# Nanobody replacements against a Hyphomicrobiales cupin

## The starting design

The starting design is a 119-residue nanobody set against the 20–26 loop and neighboring strands of a Hyphomicrobiales cupin. All structures and binding effects described here come from computation rather than experiment.

Target sequence, possibly one domain of the protein: MQVAATNGATDLCIFEQWVDPATGAPTHSHTVEEVLTVVAGEAEMWIENNRAVLTAGQSIIIPAHRKHGFRNLGTALLHVHAVLASPIFEASFDGAAEPVRRWVS

Starting nanobody: EVQLVESGGGLVQPGGSLRLSCAASGFTFSYSGMSWVRQAPGKGLEWVSYINNFFGYTNYADSVKGRFTISRDNSKNTLYLQMNSLRAEDTASYYCARGDYFNNRYDVWGQGTLVTVSS

Here is the predicted structure of the unmutated complex.
């Protein structure tokens, strides 16, 4: 499931990920706020130096510009849902010269 | 059975290029981040590059930045490494690997493909 500029969104980007054990999203930031929800499984999520374990039904608000990431902490498939306050996905990863963008019209 | 099979290695002149491929099977490729790791003759393992399963995030060892490009085609279950401006020190067996990028611990490895950079 995907909502973004490519299919008519003007303000929000919504997408899902399925993530194998011991993988995830390395530390990065967005220029906008994100809500990240665990739909199934168990994730370690961090914002700067603070970390938490989230399980199904739990959400975390990631303020704009804050460095964060997550990894699948469990032994089963992790299913996450994300909402960004922008019609495209854009992320600045540590060590990368340019941001990564998805779903740009 | 989970498998990774590398190909594309060979003998190449300094300054030359090669593209390595890694065919994945037995798991959902699009769910896993993937790495290239190399081992020069008589040396230990050296991580080369990583590509995330979803965001298109890539990262490289300092020794290969600007010369190597990691990519993937999830519709073909294939990982790639484009190697340009090759040097003698790039001579190694190159392995694709799946596993814990955050702790540099990999649970699935290919057999490796040998790259020799020599005049």
């Amino acid at each position: 499931m995907q909502v973004a500029a490519t299919n008519g969104a003007t303000d929000l980007c919504i997408f899902e990920q399925w993530v194998d054990p011991a993988t995830g999203a390395p530390t990065h930031s967005h220029t906008v706020e994100e809500v990240l929800t665990v739909v199934a499984g168990e994730a370690e999520m961090w914002i700067e130096n603070n970390r938490a374990v989230l399980t199904a039904g739990q959400s975390i608000i990631i303020p704009a510009h804050r460095k964060h990431g997550f990894r699948n902490l469990g032994t089963a498939l992790l299913h996450v849902h994300a909402v960004l306050a922008s019609p495209i996905f854009e992320a600045s990863f540590d060590g990368a010269a340019e941001p990564v963008r998805r779903w740009v019209s | 059975e989970v498998q990774l099979v590398e190909s594309g290695g060979g003998l190449v002149q300094p300054g030359g290029s090669l593209r390595l491929s890694c065919a994945a099977s037995g798991f959902t490729f699009s769910y896993s981040g993937m790495s290239w790791v190399r081992q020069a003759p008589g040396k230990g393992l050296e991580w080369v590059s990583y590509i995330n399963n979803f965001f298109g995030y890539t990262n490289y060892a300092d020794s290969v930045k600007g010369r190597f490009t990691i990519s993937r085609d999830n519709s073909k279950n294939t990982l790639y490494l484009q190697m340009n401006s090759l040097r003698a020190e790039d001579t190694a067996s190159y392995y694709c690997a799946r596993g814990d990028y955050f702790n540099n611990r990999y649970d699935v490895w290919g057999q490796g493909t040998l790259v020799t950079v020599s005049s």

Numbering is sequential along each chain, without an antibody scheme.

In CDR1, Y31 rests against target W18 and L77 and shares a backbone hydrogen bond with target D20, to which S32 also bonds. In CDR2, N52 hydrogen-bonds to the backbone of target G24, while F54, F55 and Y57 cover a partly aromatic surface that includes target F15, F89, F93 and W103. In CDR3, D100 meets target A22, and F102 lies along target residues 23–26.

Each candidate modifies the running best, initially this design, and is compared with it.

## N104→G

Replacing CDR3's N104 with glycine is predicted to be harmful. The asparagine has no persistent target contact, so contacts do not explain why the candidate's pose becomes uncertain. Added loop flexibility is one possibility.

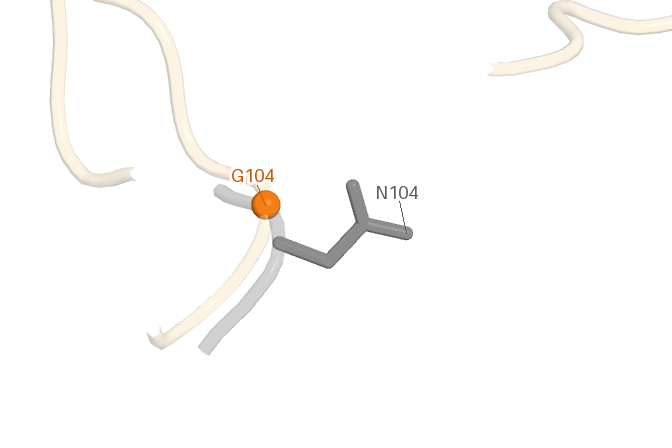
N104→G, with no target residue near enough to draw; close-ups show old side chains in gray, new ones in orange and target residues in blue. Throughout, dashed lines are the polar contacts of just the one model drawn; the discussion ignores those that don't recur across predictions.

## F55→Q

In CDR2, F55→Q is expected to reduce affinity. The phenylalanine sits against target Q17, A25, F89 and F93, whereas glutamine yields no reliable placement. A polar amide probably suits this largely nonpolar patch poorly.

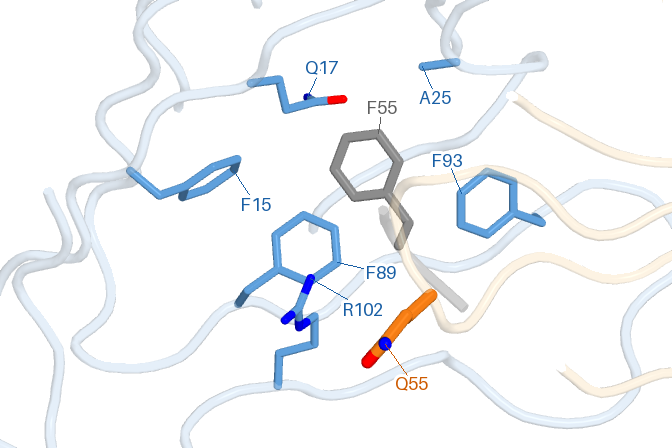
F55→Q overlaid on the earlier pose, with target Q17, A25, F89 and F93.

## F102→W

The CDR3 replacement F102→W is computed to be favorable. Tryptophan keeps phenylalanine's contacts with target T23, G24, A25, P26 and R71 but loses target W46, while binder N53 gains target T23. The broader ring may cover the loop better. This candidate becomes the running best.

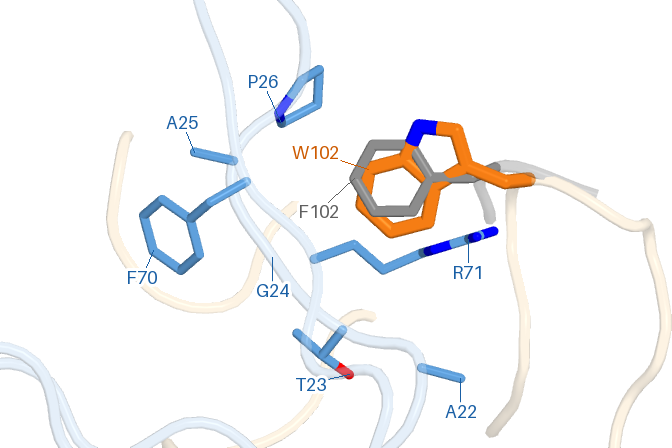
F102→W beside target residues 22–26, F70 and R71.

## T28→S and Y57→R

Together, T28→S and Y57→R are predicted to be very damaging, and the pose is unresolved. T28 in CDR1 only grazes target D20, while Y57 in CDR2 lies on target P26 and F93. Losing that aromatic packing is a plausible cause, though neither replacement is tested alone.

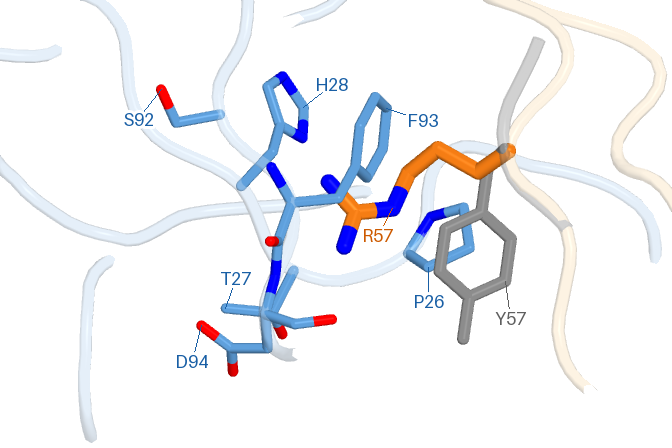
Y57→R overlaid on the earlier pose, near target P26, F93 and D94.

## N103→T

N103→T, in CDR3, is computed to be strongly unfavorable. Asparagine merely brushes target R71, and threonine gives no dependable binding geometry. So faint a contact does not account for the loss.

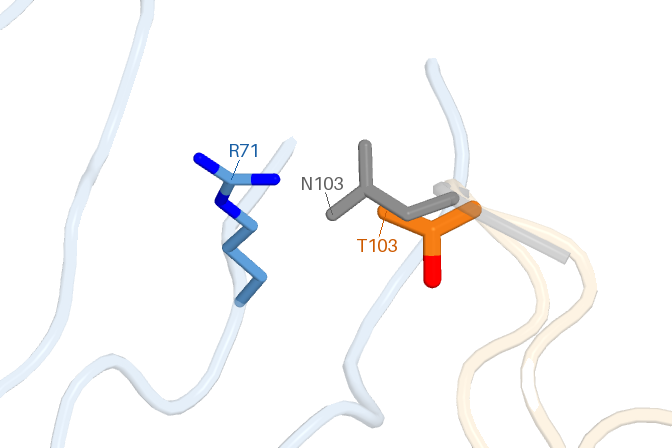
N103→T next to target R71.

## N53→K and G56→R

The CDR2 pair N53→K and G56→R is expected to reduce affinity sharply. N53 contacts target T23, G56 has no lasting partner, and the candidate cannot be placed with confidence. Added positive charge near target R102, or loss of glycine's backbone freedom, could be responsible.

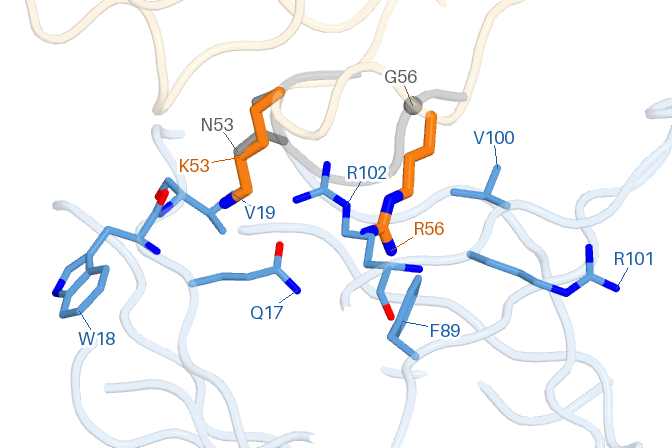
N53→K and G56→R overlaid on the earlier pose, near target Q17, V19 and R102.

## Y31→K and F54→S

Combining Y31→K in CDR1 with F54→S in CDR2 is predicted to be highly harmful. Y31 covers target W18, D20 and L77. F54 nestles against target F15, Q17, R102 and W103, and its backbone hydrogen-bonds to that arginine. With both rings gone no clear pose emerges, and their individual effects cannot be separated.

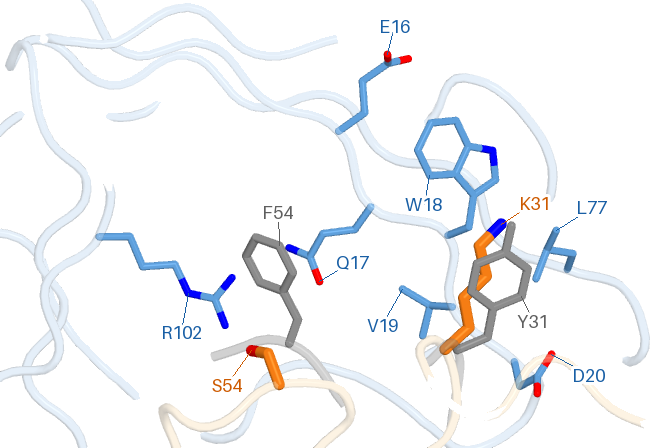
Y31→K and F54→S overlaid on the earlier pose, with target Q17, W18, D20, L77 and R102.

## F54→L

A large reduction in affinity is expected from F54→L. Leucine keeps this CDR2 position hydrophobic, yet the pose is doubtful. The site around target F15, R102 and W103 probably needs a flat ring, which can pack against both aromatic and arginine side chains.

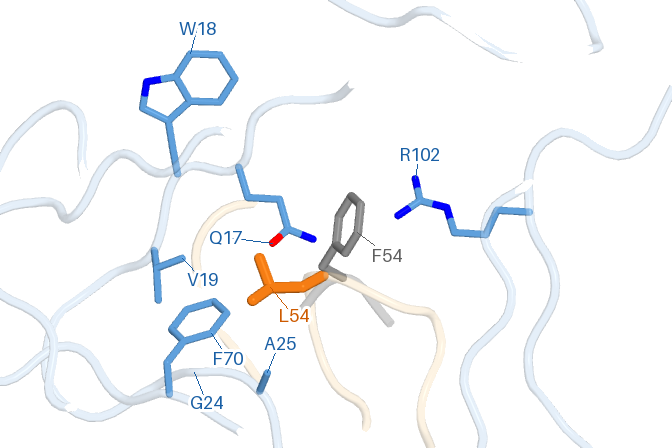
F54→L near target Q17, V19 and R102.

## G33→A

In CDR1, G33→A is predicted to be severely damaging. Glycine makes only glancing contact with target T23, and alanine leaves the placement uncertain. There may be no room for even a methyl group.

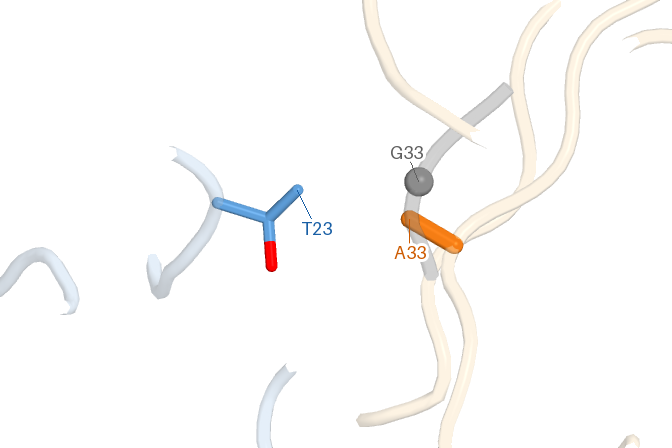
G33→A beside target T23.

## Y31→L

Y31→L is computed to be unfavorable. Leucine could in principle keep CDR1's backbone hydrogen bond to target D20, but no trustworthy pose results. As with lysine, the missing ring against target W18 and L77 may matter.

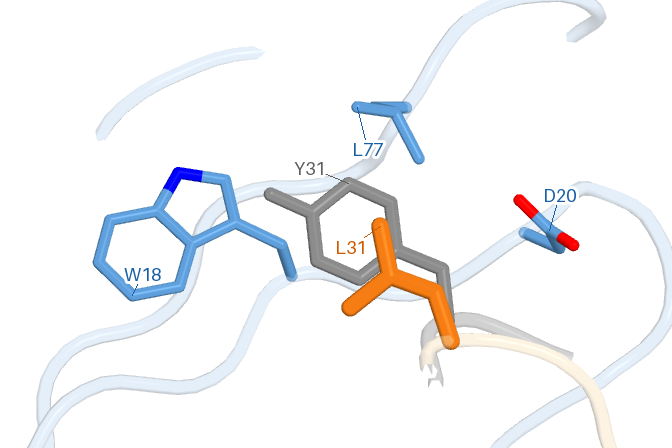
Y31→L with target W18, D20 and L77.

## G99→V and D100→Y

The CDR3 replacements G99→V and D100→Y are jointly predicted to be very harmful. G99 skims target A22, and D100 rests on it. The candidate finds no settled position, perhaps because the larger side chains crowd the target loop.

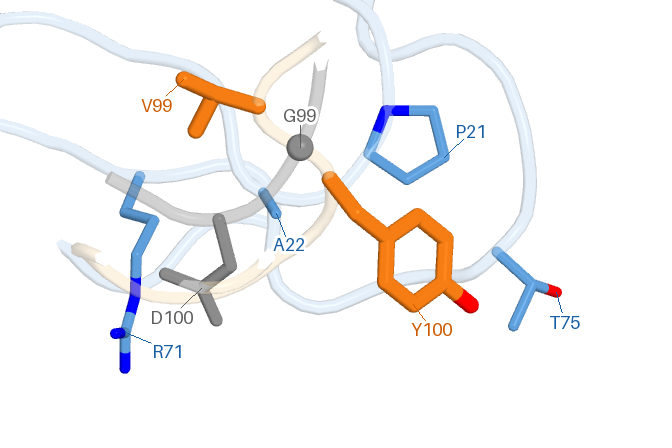
G99→V and D100→Y overlaid on the earlier pose, near target P21, A22, R71 and T75.

## G99→D

G99→D is expected to reduce affinity greatly. Glycine's light touch on target A22 gives way to an undetermined pose. Since the valine-containing candidate also fares poorly, CDR3 may need the space or flexibility that glycine provides.

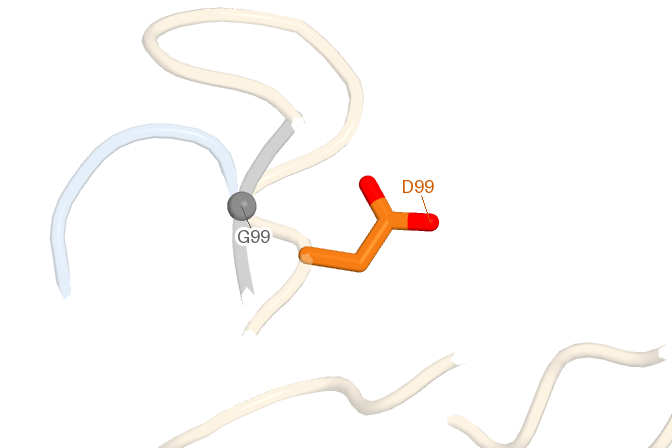
G99→D overlaid on the earlier pose, with no target residue close enough to show.

## W102→L

At CDR3 position 102, W102→L is computed to be highly unfavorable. Tryptophan spans target residues 23–26 and R71, while leucine produces no convincing pose. A branched side chain probably covers this stretch less well than either aromatic ring.

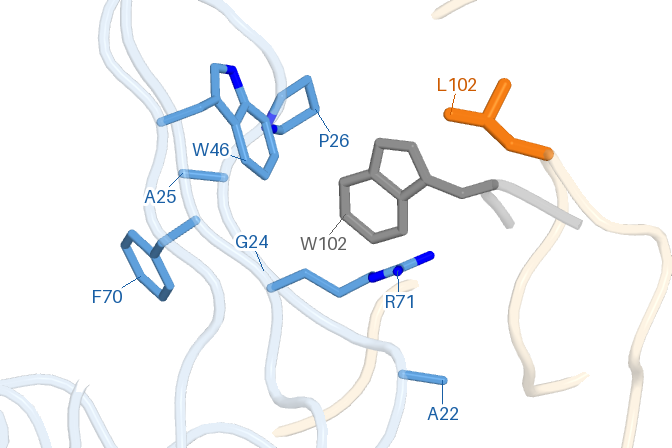
W102→L overlaid on the earlier pose, by target G24, A25, P26, W46 and R71.

## Y101→E

Y101→E is predicted to be damaging. This CDR3 tyrosine has only marginal contact with target A22, and glutamate leaves the pose in doubt. The contacts offer no clear reason.

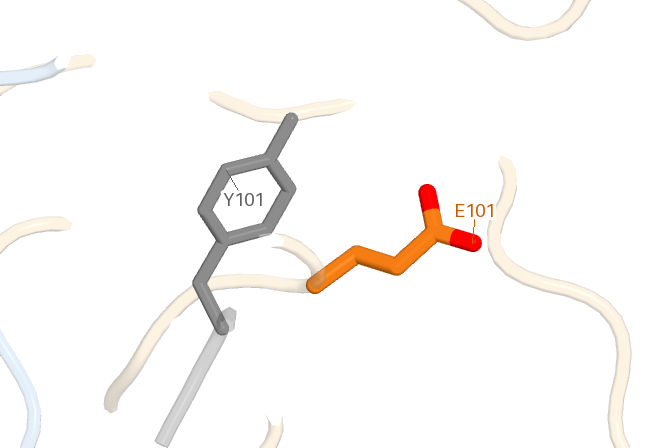
Y101→E, with no target residue within drawing range.

## D100→A and N103→T

Paired in CDR3, D100→A and N103→T are predicted to be strongly advantageous. A100 only brushes target A22, where aspartate packed. T103 goes well beyond asparagine's faint touch on target R71: it packs against target A22, T23 and R71, hydrogen-bonds to the A22 backbone, and bonds through its own backbone to R71.

Elsewhere, binder R98 gains a salt bridge with target D20, and binder R105 reaches target A22. Binder Y31, N53 and F55 lose packing with target D20, T23 and Q17, respectively.

N103→T alone is computed to be strongly unfavorable, so its effect depends on position 100. Removing the aspartate may let CDR3 settle closer and free R98 for the target's acid, but D100→A is never tested alone. The pair is carried forward in the running best.

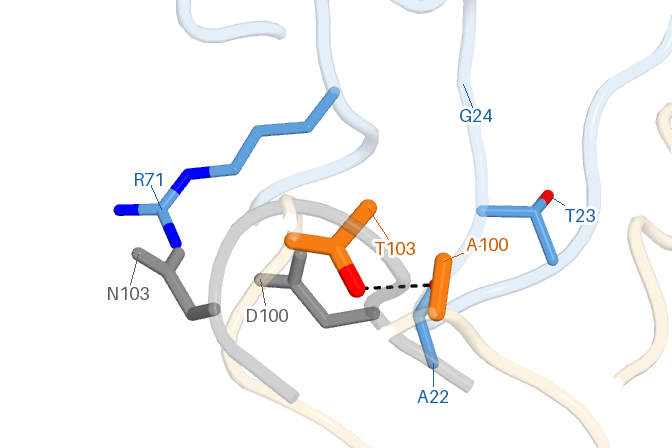
D100→A and N103→T with target A22, T23, G24 and R71, the old binder overlaid on the new pose.

## W102→F

Restoring phenylalanine with W102→F is expected to enhance affinity. Both rings contact target G24, A25 and P26, and only tryptophan reaches target W46, so extra contact does not explain the gain. With T103 now against target T23 and R71, the smaller ring may fit more easily. This candidate becomes the running best.

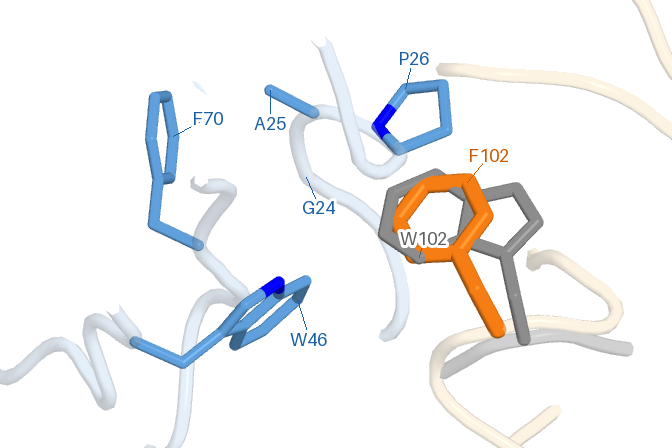
W102→F beside target G24, A25, P26, W46 and F70.

## The resulting design

The best design overall differs from the start only by D100→A and N103→T. It is predicted to be far more favorable, with a confidently modelled interface in which binder R105 also hydrogen-bonds to the backbone of target G74 and binder D107 contacts target A22.

Final nanobody: EVQLVESGGGLVQPGGSLRLSCAASGFTFSYSGMSWVRQAPGKGLEWVSYINNFFGYTNYADSVKGRFTISRDNSKNTLYLQMNSLRAEDTASYYCARGAYFTNRYDVWGQGTLVTVSS

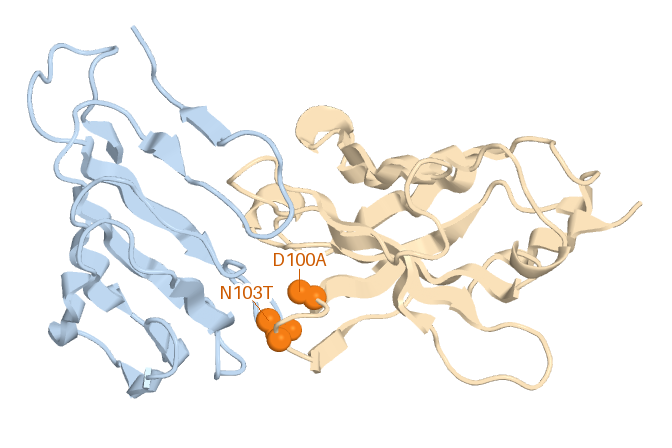
The final complex, with the target in pale blue, the binder in pale orange and side chains that differ from the start as orange spheres.

## What this target wants

The predictions favor aromatic binder side chains at the main packing sites: Y31 on target W18 and L77, F54 by target F15, R102 and W103, F55 on target F89 and F93, and position 102 along target G24–P26. Y57 on target P26 and F93 probably belongs with them, although it is only replaced in a pair. The preferred ring at 102 depends on its neighbors: tryptophan with D100 and N103, phenylalanine with A100 and T103.

Around the target's 20–26 loop, the models favor hydrogen bonds from binder S32, N52 and T103 and a salt bridge from binder R98, with a small, uncharged alanine at 100 accompanying the threonine.

They disfavor leucine at binder positions 31, 54 and 102, glutamine at 55, and the side chains tried in place of G33 and G99. Sparse contact does not make a position free to change, as binder Y101 and N104 show, and a replacement computed to be unfavorable alone can still belong in a favorable pair.